# Fitting a Nanobody to a DUF2093 Domain

A histidine sits on a strand of the target, a DUF2093 domain-containing protein from Pseudomonadota, offering a ring that can both pack against side chains and form hydrogen bonds. Valines and an aspartate lie on the strands nearby, and loops and helices complete the site. The binder is a nanobody.

Target sequence: MADIQGLAVLHYDTPHFDVVRPGQFVLCAVSGARIDLEDLKYWSAEFQEAYRGPEEATRSFLEHRGAGFR

Starting nanobody: EVQLVESGGGVVQPGGSLRLSCAASGFIYSRKTSYWYRQAAGIERELIASITGYGVTAYVDSVKGRFTISRDNSENTMYLQMNSLRAEDTGLYYCAKIKGPPYYDSDDSDPYIYWGQGTLVTVSS

Predicted structure:
């Protein structure tokens, strides 16, 4: 269960992100796990989402290719 | 030009239900993380719910168990089902999506977020 009051909203780019709504963490798009901004290492600028780790990032890449992103 | 159009707002009694919709136009991006905000008179817009492309949801505590965010994966349409409405839920409800690099427009009032115009929800007896 996520605590939205501390949830940041970011605009992801490469190699950095910009803060749109200040907060302490984001959620992994795949797992829902909390990722503190200081620990955020994996994201997609194309899909504007963050990942807890490389496994989740890889799963997202493969599933987006299979889902027909437009 | 990308547009988000909210609908489904109205006047209901406490305990009632409404279902809000957010339709996107100008491009189709079915799996992008999307948000609902609301704004009561005299305060800043607040984030109340989000849904990721994988269906991971988050809610502010005041709406958990009463509101459900969802998305039709075959349409660029997001919903907010609001049950057990209270007077405190009164306000303008906005949907929002974060701009991605391939889809930005130069003539928006916000450099990072597409906002809808809002749909009014009034909960009063």
């Amino acid at each position: 269960m996520a605590d939205i009051q501390g949830l940041a909203v970011l605009h992801y780019d490469t190699p950095h992100f910009d803060v749109v709504r200040p907060g302490q963490f984001v959620l992994c798009a795949v797992s829902g796990a909390r990722i503190d901004l200081e620990d955020l290492k994996y994201w997609s600028a194309e899909f504007q989402e963050a990942y807890r780790g490389p496994e989740e990032a890889t799963r997202s890449f493969l599933e987006h290719r299979g889902a027909g992103f437009r | 030009e990308v547009q988000l159009v909210e609908s489904g707002g109205g006047v209901v009694q406490p305990g009632g239900s409404l279902r809000l919709s957010c339709a996107a136009s100008g491009f189709i991006y079915s799996r992008k993380t999307s948000y609902w905000y609301r704004q009561a008179a005299g305060i800043e817009r607040e984030l109340i719910a989000s849904i990721t492309g994988y269906g991971v949801t988050a809610y502010v505590d005041s709406v958990k168990g009463r509101f459900t965010i969802s998305r039709d994966n075959s349409e660029n349409t997001m919903y907010l089902q609001m049950n057990s409405l209270r007077a405190e839920d009164t306000g303008l409800y906005y949907c929002a999506k974060i701009k991605g690099p391939p889809y930005y427009d130069s003539d928006d009032s916000d450099p990072y977020i597409y906002w809808g115009q809002g749909t009014l929800v009034t909960v009063s007896s």

Residues are numbered sequentially along each chain, without an antibody numbering scheme. Every structure and every effect on binding here is a computational prediction, not a measurement.

At the start, the nanobody's CDR3 loop covers that histidine, His11, along with the target's Val9, Asp18 and Val20. CDR2 lies against the target's stretch from Ala29 to Gly32, and CDR1 reaches its Val9, Phe47 and His64. Each mutant is made from the running best and compared with it, and all mutations are in the nanobody.

## CDR2 and the base of CDR3

Once valine 56 to tryptophan and isoleucine 98 to glutamate are made together, the predicted interaction with the target is severely undermined. Beforehand, Val56 in CDR2 rests on the target's Gly32, and Ile98 in CDR3 fits against its Val9, His11 and Gln48. The mutant cannot be placed reliably on the target, and this pair alone cannot show which mutation is responsible. Neither is kept.

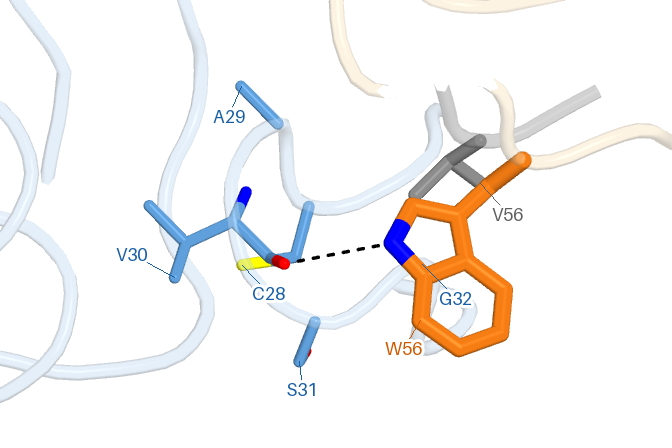
Valine 56 to tryptophan beside target Cys28 through Gly32, with the old side chain gray, the new one orange and the target's residues blue. These views use one predicted model apiece and draw its polar contacts as dashes; the text counts only contacts that most of the models share.

The mutant with only isoleucine 98 to glutamate is classed as strongly affinity-reducing in the prediction. Again no dependable bound arrangement emerges, so this mutation suffices for a large loss. A likely reason is that a carboxylate taking isoleucine's place against the target's Val9 must shed water with little compensation. The starting design remains the running best.

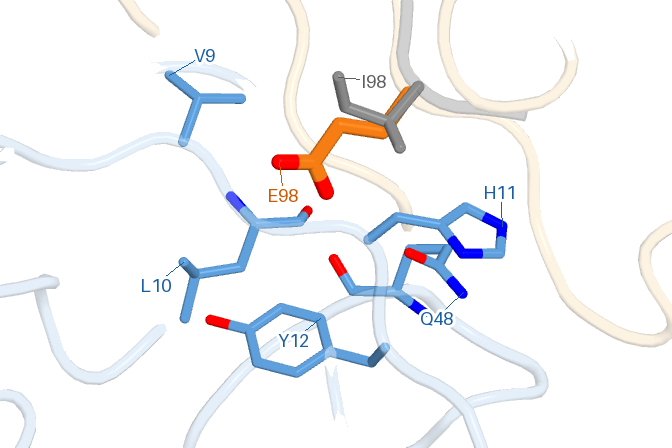
Isoleucine 98 to glutamate, laid onto the earlier design's pose, with target Val9 through Tyr12 and Gln48.

For valine 56 to tryptophan with proline 101 to valine, the model expects binding to rise. Trp56 keeps the contact with the target's Gly32, extends over Ser31 and hydrogen-bonds to the backbone of Val30. In CDR3, Pro101 lies against the target's Ala45, whereas Val101, which has the amide hydrogen that proline lacks, makes a backbone-to-backbone hydrogen bond with it.

The nanobody's Thr57 and Tyr59 also gain backbone bonds to the target's Ala2, while its Val60 leaves the target's Ile4. This comparison cannot divide the credit, and both mutations are carried forward.

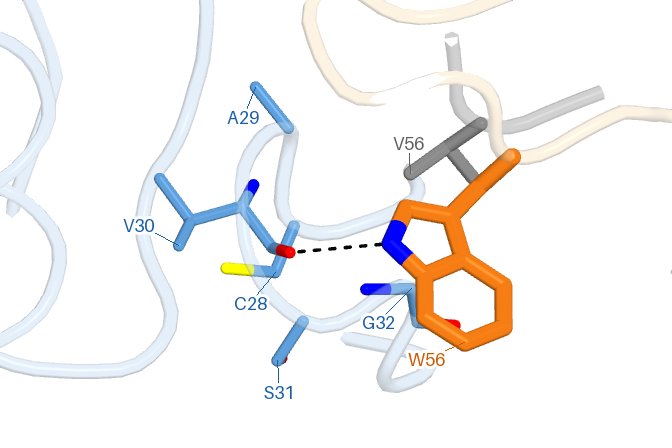
Valine 56 to tryptophan, with target Cys28, Ala29, Val30, Ser31 and Gly32.

## CDR1 and the CDR3 contact with the strands

With lysine 32 changed to arginine, the modelled interaction is preserved at about the level of the running best. Lys32 in CDR1 only grazes the target's Glu46, Phe47 and Gln48, while arginine hydrogen-bonds to the Glu46 backbone. Elsewhere, the nanobody's Val60 regains the target's Ile4, and its Thr57 loses the bond to the target's Ala2. The gains and the loss may cancel, and lysine stays.

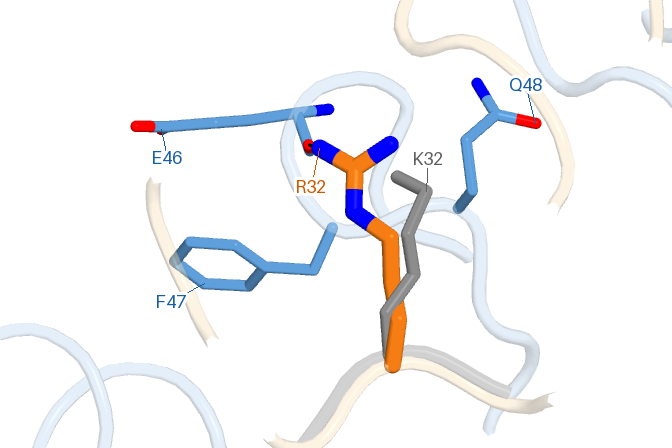
Lysine 32 to arginine, with target Glu46, Phe47 and Gln48.

Isoleucine 113 to tryptophan is predicted to be affinity-enhancing. Ile113 in CDR3 reaches only the target's Val20, whereas tryptophan spans both Val9 and Val20. The broad indole plausibly shields more of this nonpolar surface from water. Trp113 joins the running best.

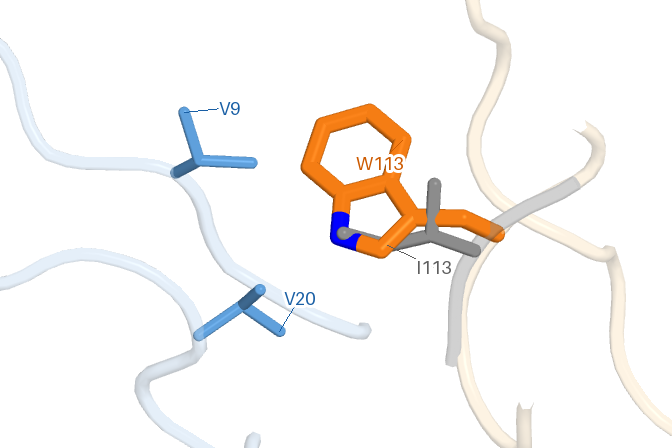
Isoleucine 113 to tryptophan, with target Val9 and Val20.

For tryptophan 56 to valine with tryptophan 113 to leucine, binding is expected to fall sharply. Val56 retains only the target's Gly32, and Leu113 only its Val20. The nanobody's Ile98 also slips off the target's Val9, and backbone bonds to the target's Ala2 and Ala45 disappear. New contacts, including those from the nanobody's Tyr54 to the target's Ser60, apparently cannot make up for the smaller side chains. Both tryptophans stay.

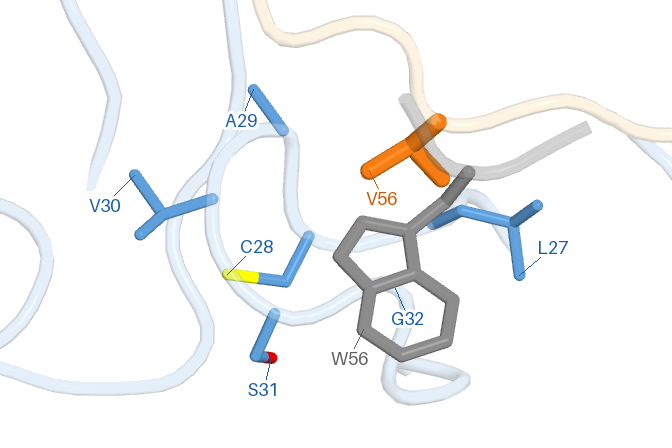
Tryptophan 56 to valine, with target Leu27 through Gly32.

Isoleucine 98 to glutamate, now made in the current running best, is computed to be strongly affinity-reducing. Ile98 here lies against the target's Val9 and Gln48, and the glutamate mutant again has no trustworthy placement. The improvements elsewhere do not appear to make a charge tolerable at this position, so isoleucine remains.

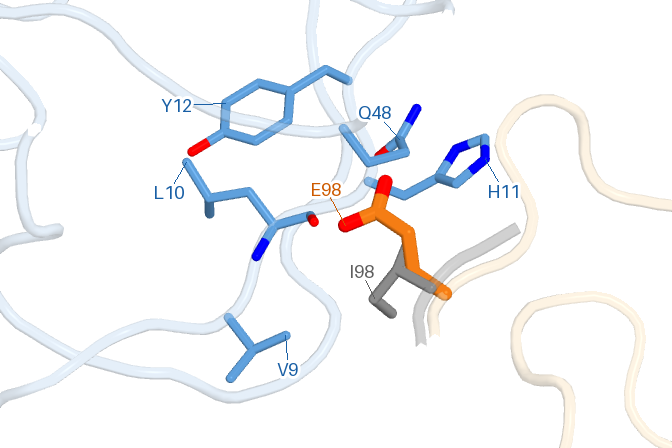
Isoleucine 98 to glutamate, superimposed on the earlier design's pose, with target Val9, Leu10, His11, Tyr12 and Gln48.

The tyrosine 112 to asparagine mutant falls in the predicted affinity-reducing class. Tyr112 in CDR3 lies against the target's His11, Asp18 and Val20, and hydrogen-bonds to Asp18. Asparagine keeps only Val20, and contacts with the target's Asp3 and Ala45 are lost elsewhere. Although asparagine can form hydrogen bonds, it is probably too short to replace either the hydroxyl or the ring. Tyrosine is retained.

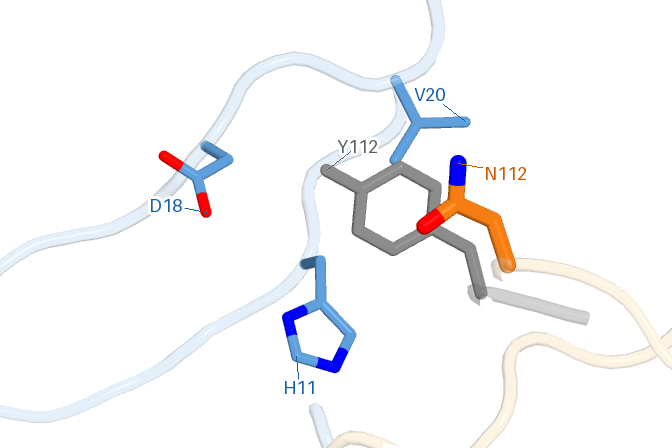
Tyrosine 112 to asparagine, with target His11, Asp18 and Val20.

For threonine 33 to glutamine, the model expects binding to rise. Thr33 in CDR1 has no consistent partner, and the longer glutamine merely brushes the target's Gln48 and Glu49. Such faint contacts do not explain the gain. Gln33 is carried forward.

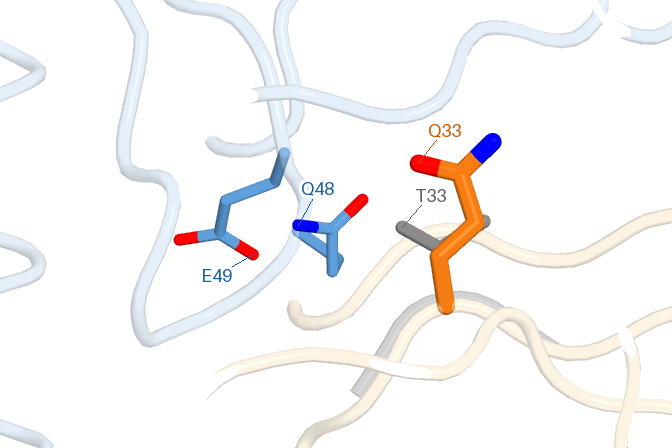
Threonine 33 to glutamine, with target Gln48 and Glu49.

## CDR1 and CDR2 against the target's loops

Once tryptophan 56 is changed to serine, the computed interaction is undermined. Serine gives up the packing against the target's Ser31 and Gly32 and the bond to Val30, although it forms its own hydrogen bond to the Gly32 backbone. A polar link alone seems unable to replace a ring that both bonds to the loop and covers it. Trp56 stays.

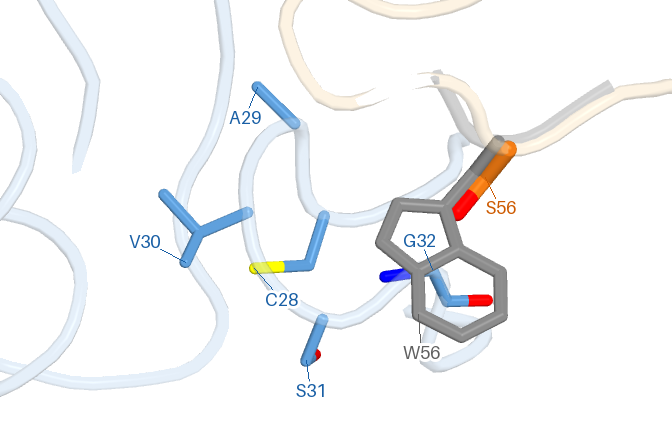
Tryptophan 56 to serine, with target Cys28 through Gly32.

The mutant combining tyrosine 29 to phenylalanine and threonine 57 to tyrosine is predicted to be affinity-reducing. Tyr29 contacts the target's Phe47 and His64 and hydrogen-bonds to Arg65. Phenylalanine, lacking the hydroxyl, loses that bond and settles against Glu46 and Phe47.

Tyr57 gives up threonine's backbone bond to the target's Ala2 and only skims Ala2 and Leu27. The nanobody's Tyr54 also loses its backbone bond to the target's Ala29. Either mutation could be responsible, and neither is kept.

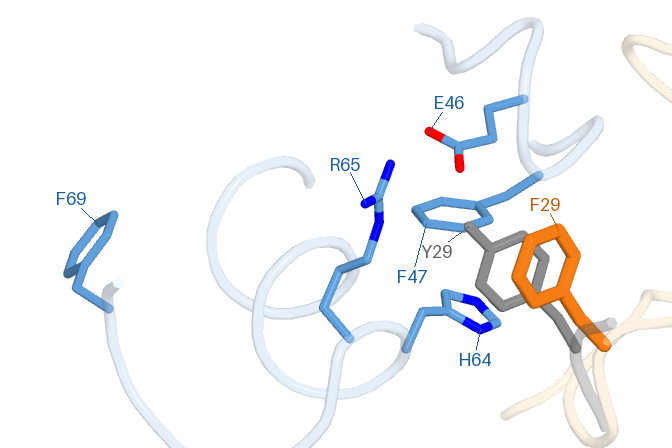
Tyrosine 29 to phenylalanine, with target Glu46, Phe47, His64, Arg65 and Phe69.

For arginine 31 to glycine with tryptophan 56 to valine, the model expects a steep fall in binding. Arg31 has no stable contact in the running best, and glycine makes only glancing ones with the target's Phe47, Glu49, His64 and Phe69. Val56 loses the target's Val30 and Ser31, while the nanobody's Tyr54 and Thr57 lose their backbone bonds to the target. Glycine's share in the result is unclear, and the pair is dropped.

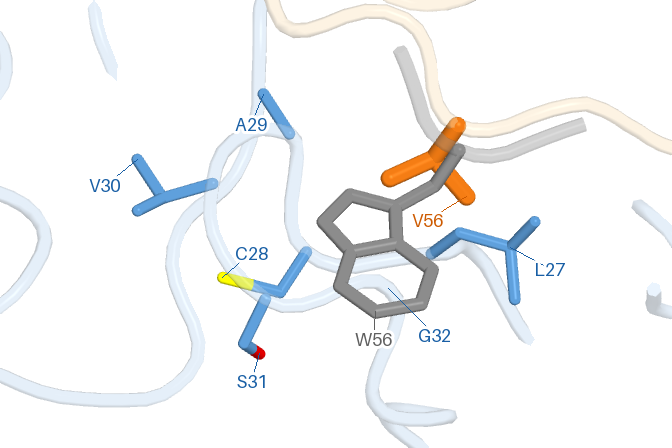
Tryptophan 56 to valine beside the target's stretch from Leu27 to Gly32.

Once tryptophan 56 to valine is made alone, the predicted interaction is greatly weakened, so a large loss does not require Gly31. Valine again touches only the target's Gly32, and the neighboring backbone bonds to the target's Ala29 and Ala2 vanish. This suggests that Trp56 helps seat the rest of CDR2. Serine's milder loss may reflect its ability to hydrogen-bond to the loop, which valine's side chain cannot do. The running best is unchanged.

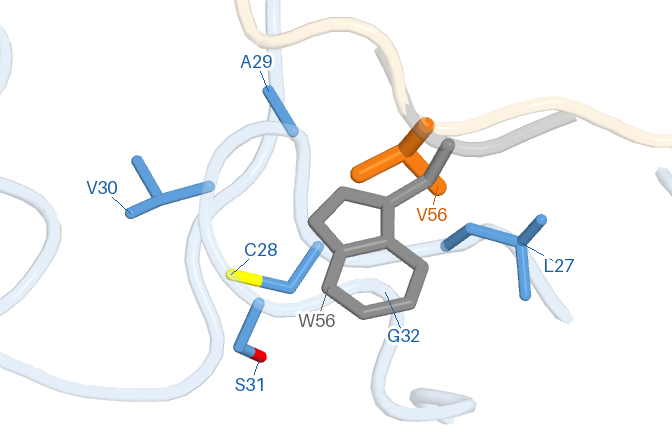
Tryptophan 56 to valine, with target Leu27, Cys28, Ala29, Val30, Ser31 and Gly32.

## Aromatic side chains across the interface

The mutant with tyrosine 59 to leucine and tryptophan 113 to leucine is modelled as strongly affinity-reducing. Tyr59 lies on the target's Met1 and makes backbone bonds with Ala2 and Ile4, whereas Leu59 scarcely reaches Ile4. Leu113 loses the target's Val9 and nearly loses Val20, and the nanobody's Ile98 parts from both valines. Separate regions loosen at once, so the blame cannot be assigned. Both mutations are discarded.

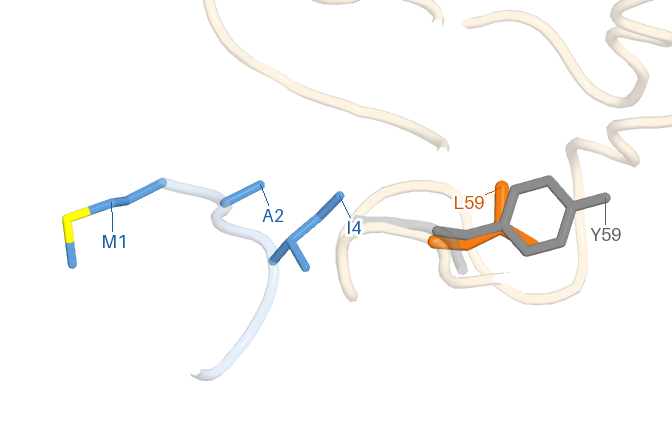
Tyrosine 59 to leucine, with target Met1, Ala2 and Ile4.

For tyrosine 35 to leucine, binding is expected to fall a long way. Tyr35 in CDR1 presses on the target's Val9, which leucine hardly reaches. The effect spreads to CDR3, where Ile98 loses the target's His11 and Val20, and Tyr112 loses its bond to the target's Asp18. Tyr35 probably braces these neighbors as well as making its own contact, and it is retained.

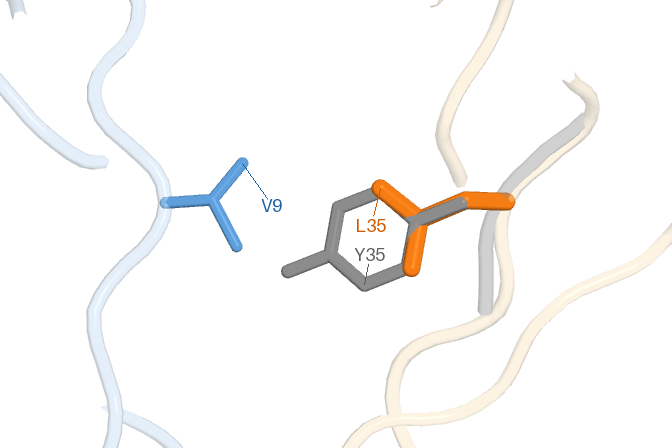
Tyrosine 35 to leucine, with target Val9.

Once tryptophan 113 becomes tyrosine, the modelled interaction is undermined. Both rings contact the target's Val9 and Val20, so the contacts do not account for the difference. The larger indole may cover the valines more fully. Trp113 stays.

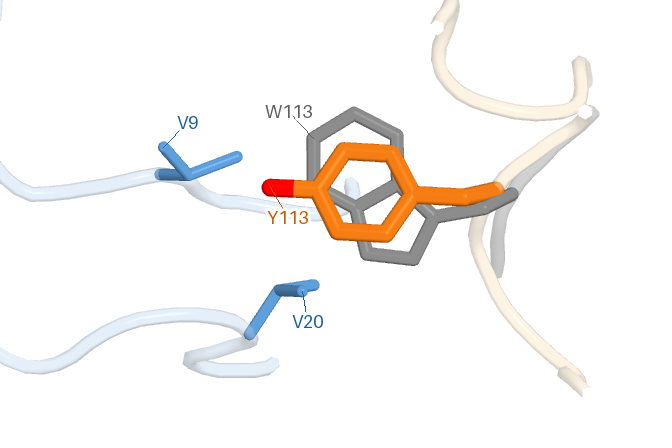
Tryptophan 113 to tyrosine, with target Val9 and Val20.

Glycine 53 to alanine with tryptophan 56 to leucine is predicted to be strongly affinity-reducing. Position 53 trades a faint contact with the target's Ala29 for one with Glu49. Leu56, like valine, touches only the target's Gly32, and the nanobody's Tyr54 and Tyr59 lose backbone bonds to the target's Ala29 and Ala2, respectively. This fits the earlier pattern at position 56, although alanine's added methyl could also disturb CDR2. Neither mutation is kept.

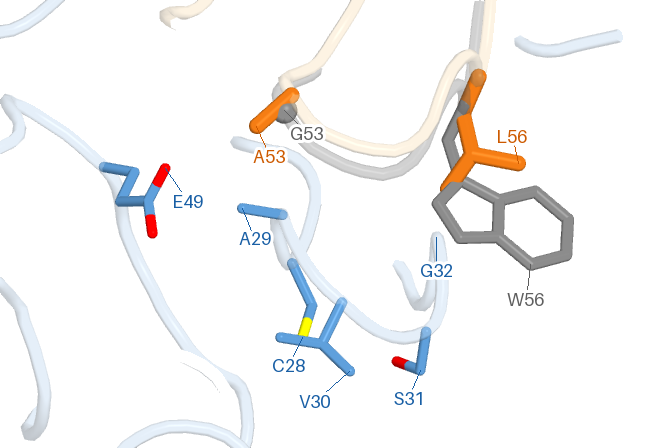
Tryptophan 56 to leucine and glycine 53 to alanine, with target Cys28 through Gly32 and Glu49.

## The whole interface

The best design overall carries threonine 33 to glutamine, valine 56 to tryptophan, proline 101 to valine and isoleucine 113 to tryptophan. Its predicted binding is far better than that of the starting nanobody, and its interface is modelled with confidence.

Final nanobody: EVQLVESGGGVVQPGGSLRLSCAASGFIYSRKQSYWYRQAAGIERELIASITGYGWTAYVDSVKGRFTISRDNSENTMYLQMNSLRAEDTGLYYCAKIKGVPYYDSDDSDPYWYWGQGTLVTVSS

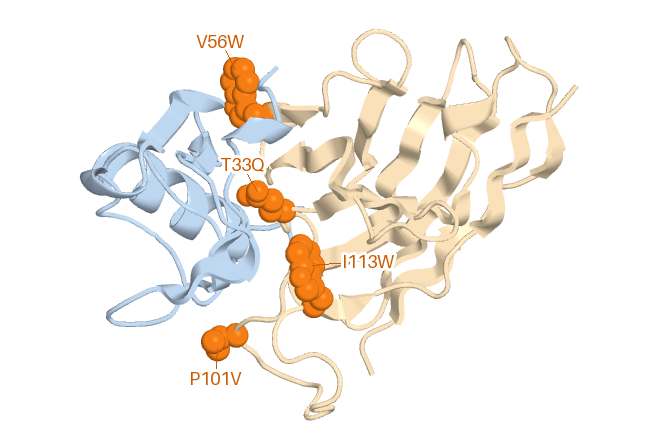
The final complex, with the target pale blue, the nanobody pale orange and the side chains that differ from the start as orange spheres.

Over the target's Val9, His11 and Val20, the predictions favor a largely nonpolar cluster from the binder: isoleucine at 98, tyrosine at 35, tryptophan at 113, and a tyrosine at 112 that also bonds to the target's Asp18. Along the target's Val30 to Gly32 loop, they favor tryptophan at binder position 56, which supplies both a broad face and a hydrogen-bond donor, with the surrounding CDR2 backbone paired to the target's Ala29 and N-terminus.

Elsewhere in the binder, glutamine is preferred to threonine at 33 for unclear reasons, and lysine and arginine serve about equally at 32. The case for Tyr29, Thr57, Tyr59 and Val101 is less certain, because those positions change only alongside others. The predictions argue against glutamate at 98, against smaller side chains at 35, 56, 112 or 113, and against changes that pull the CDR2 backbone away from the target.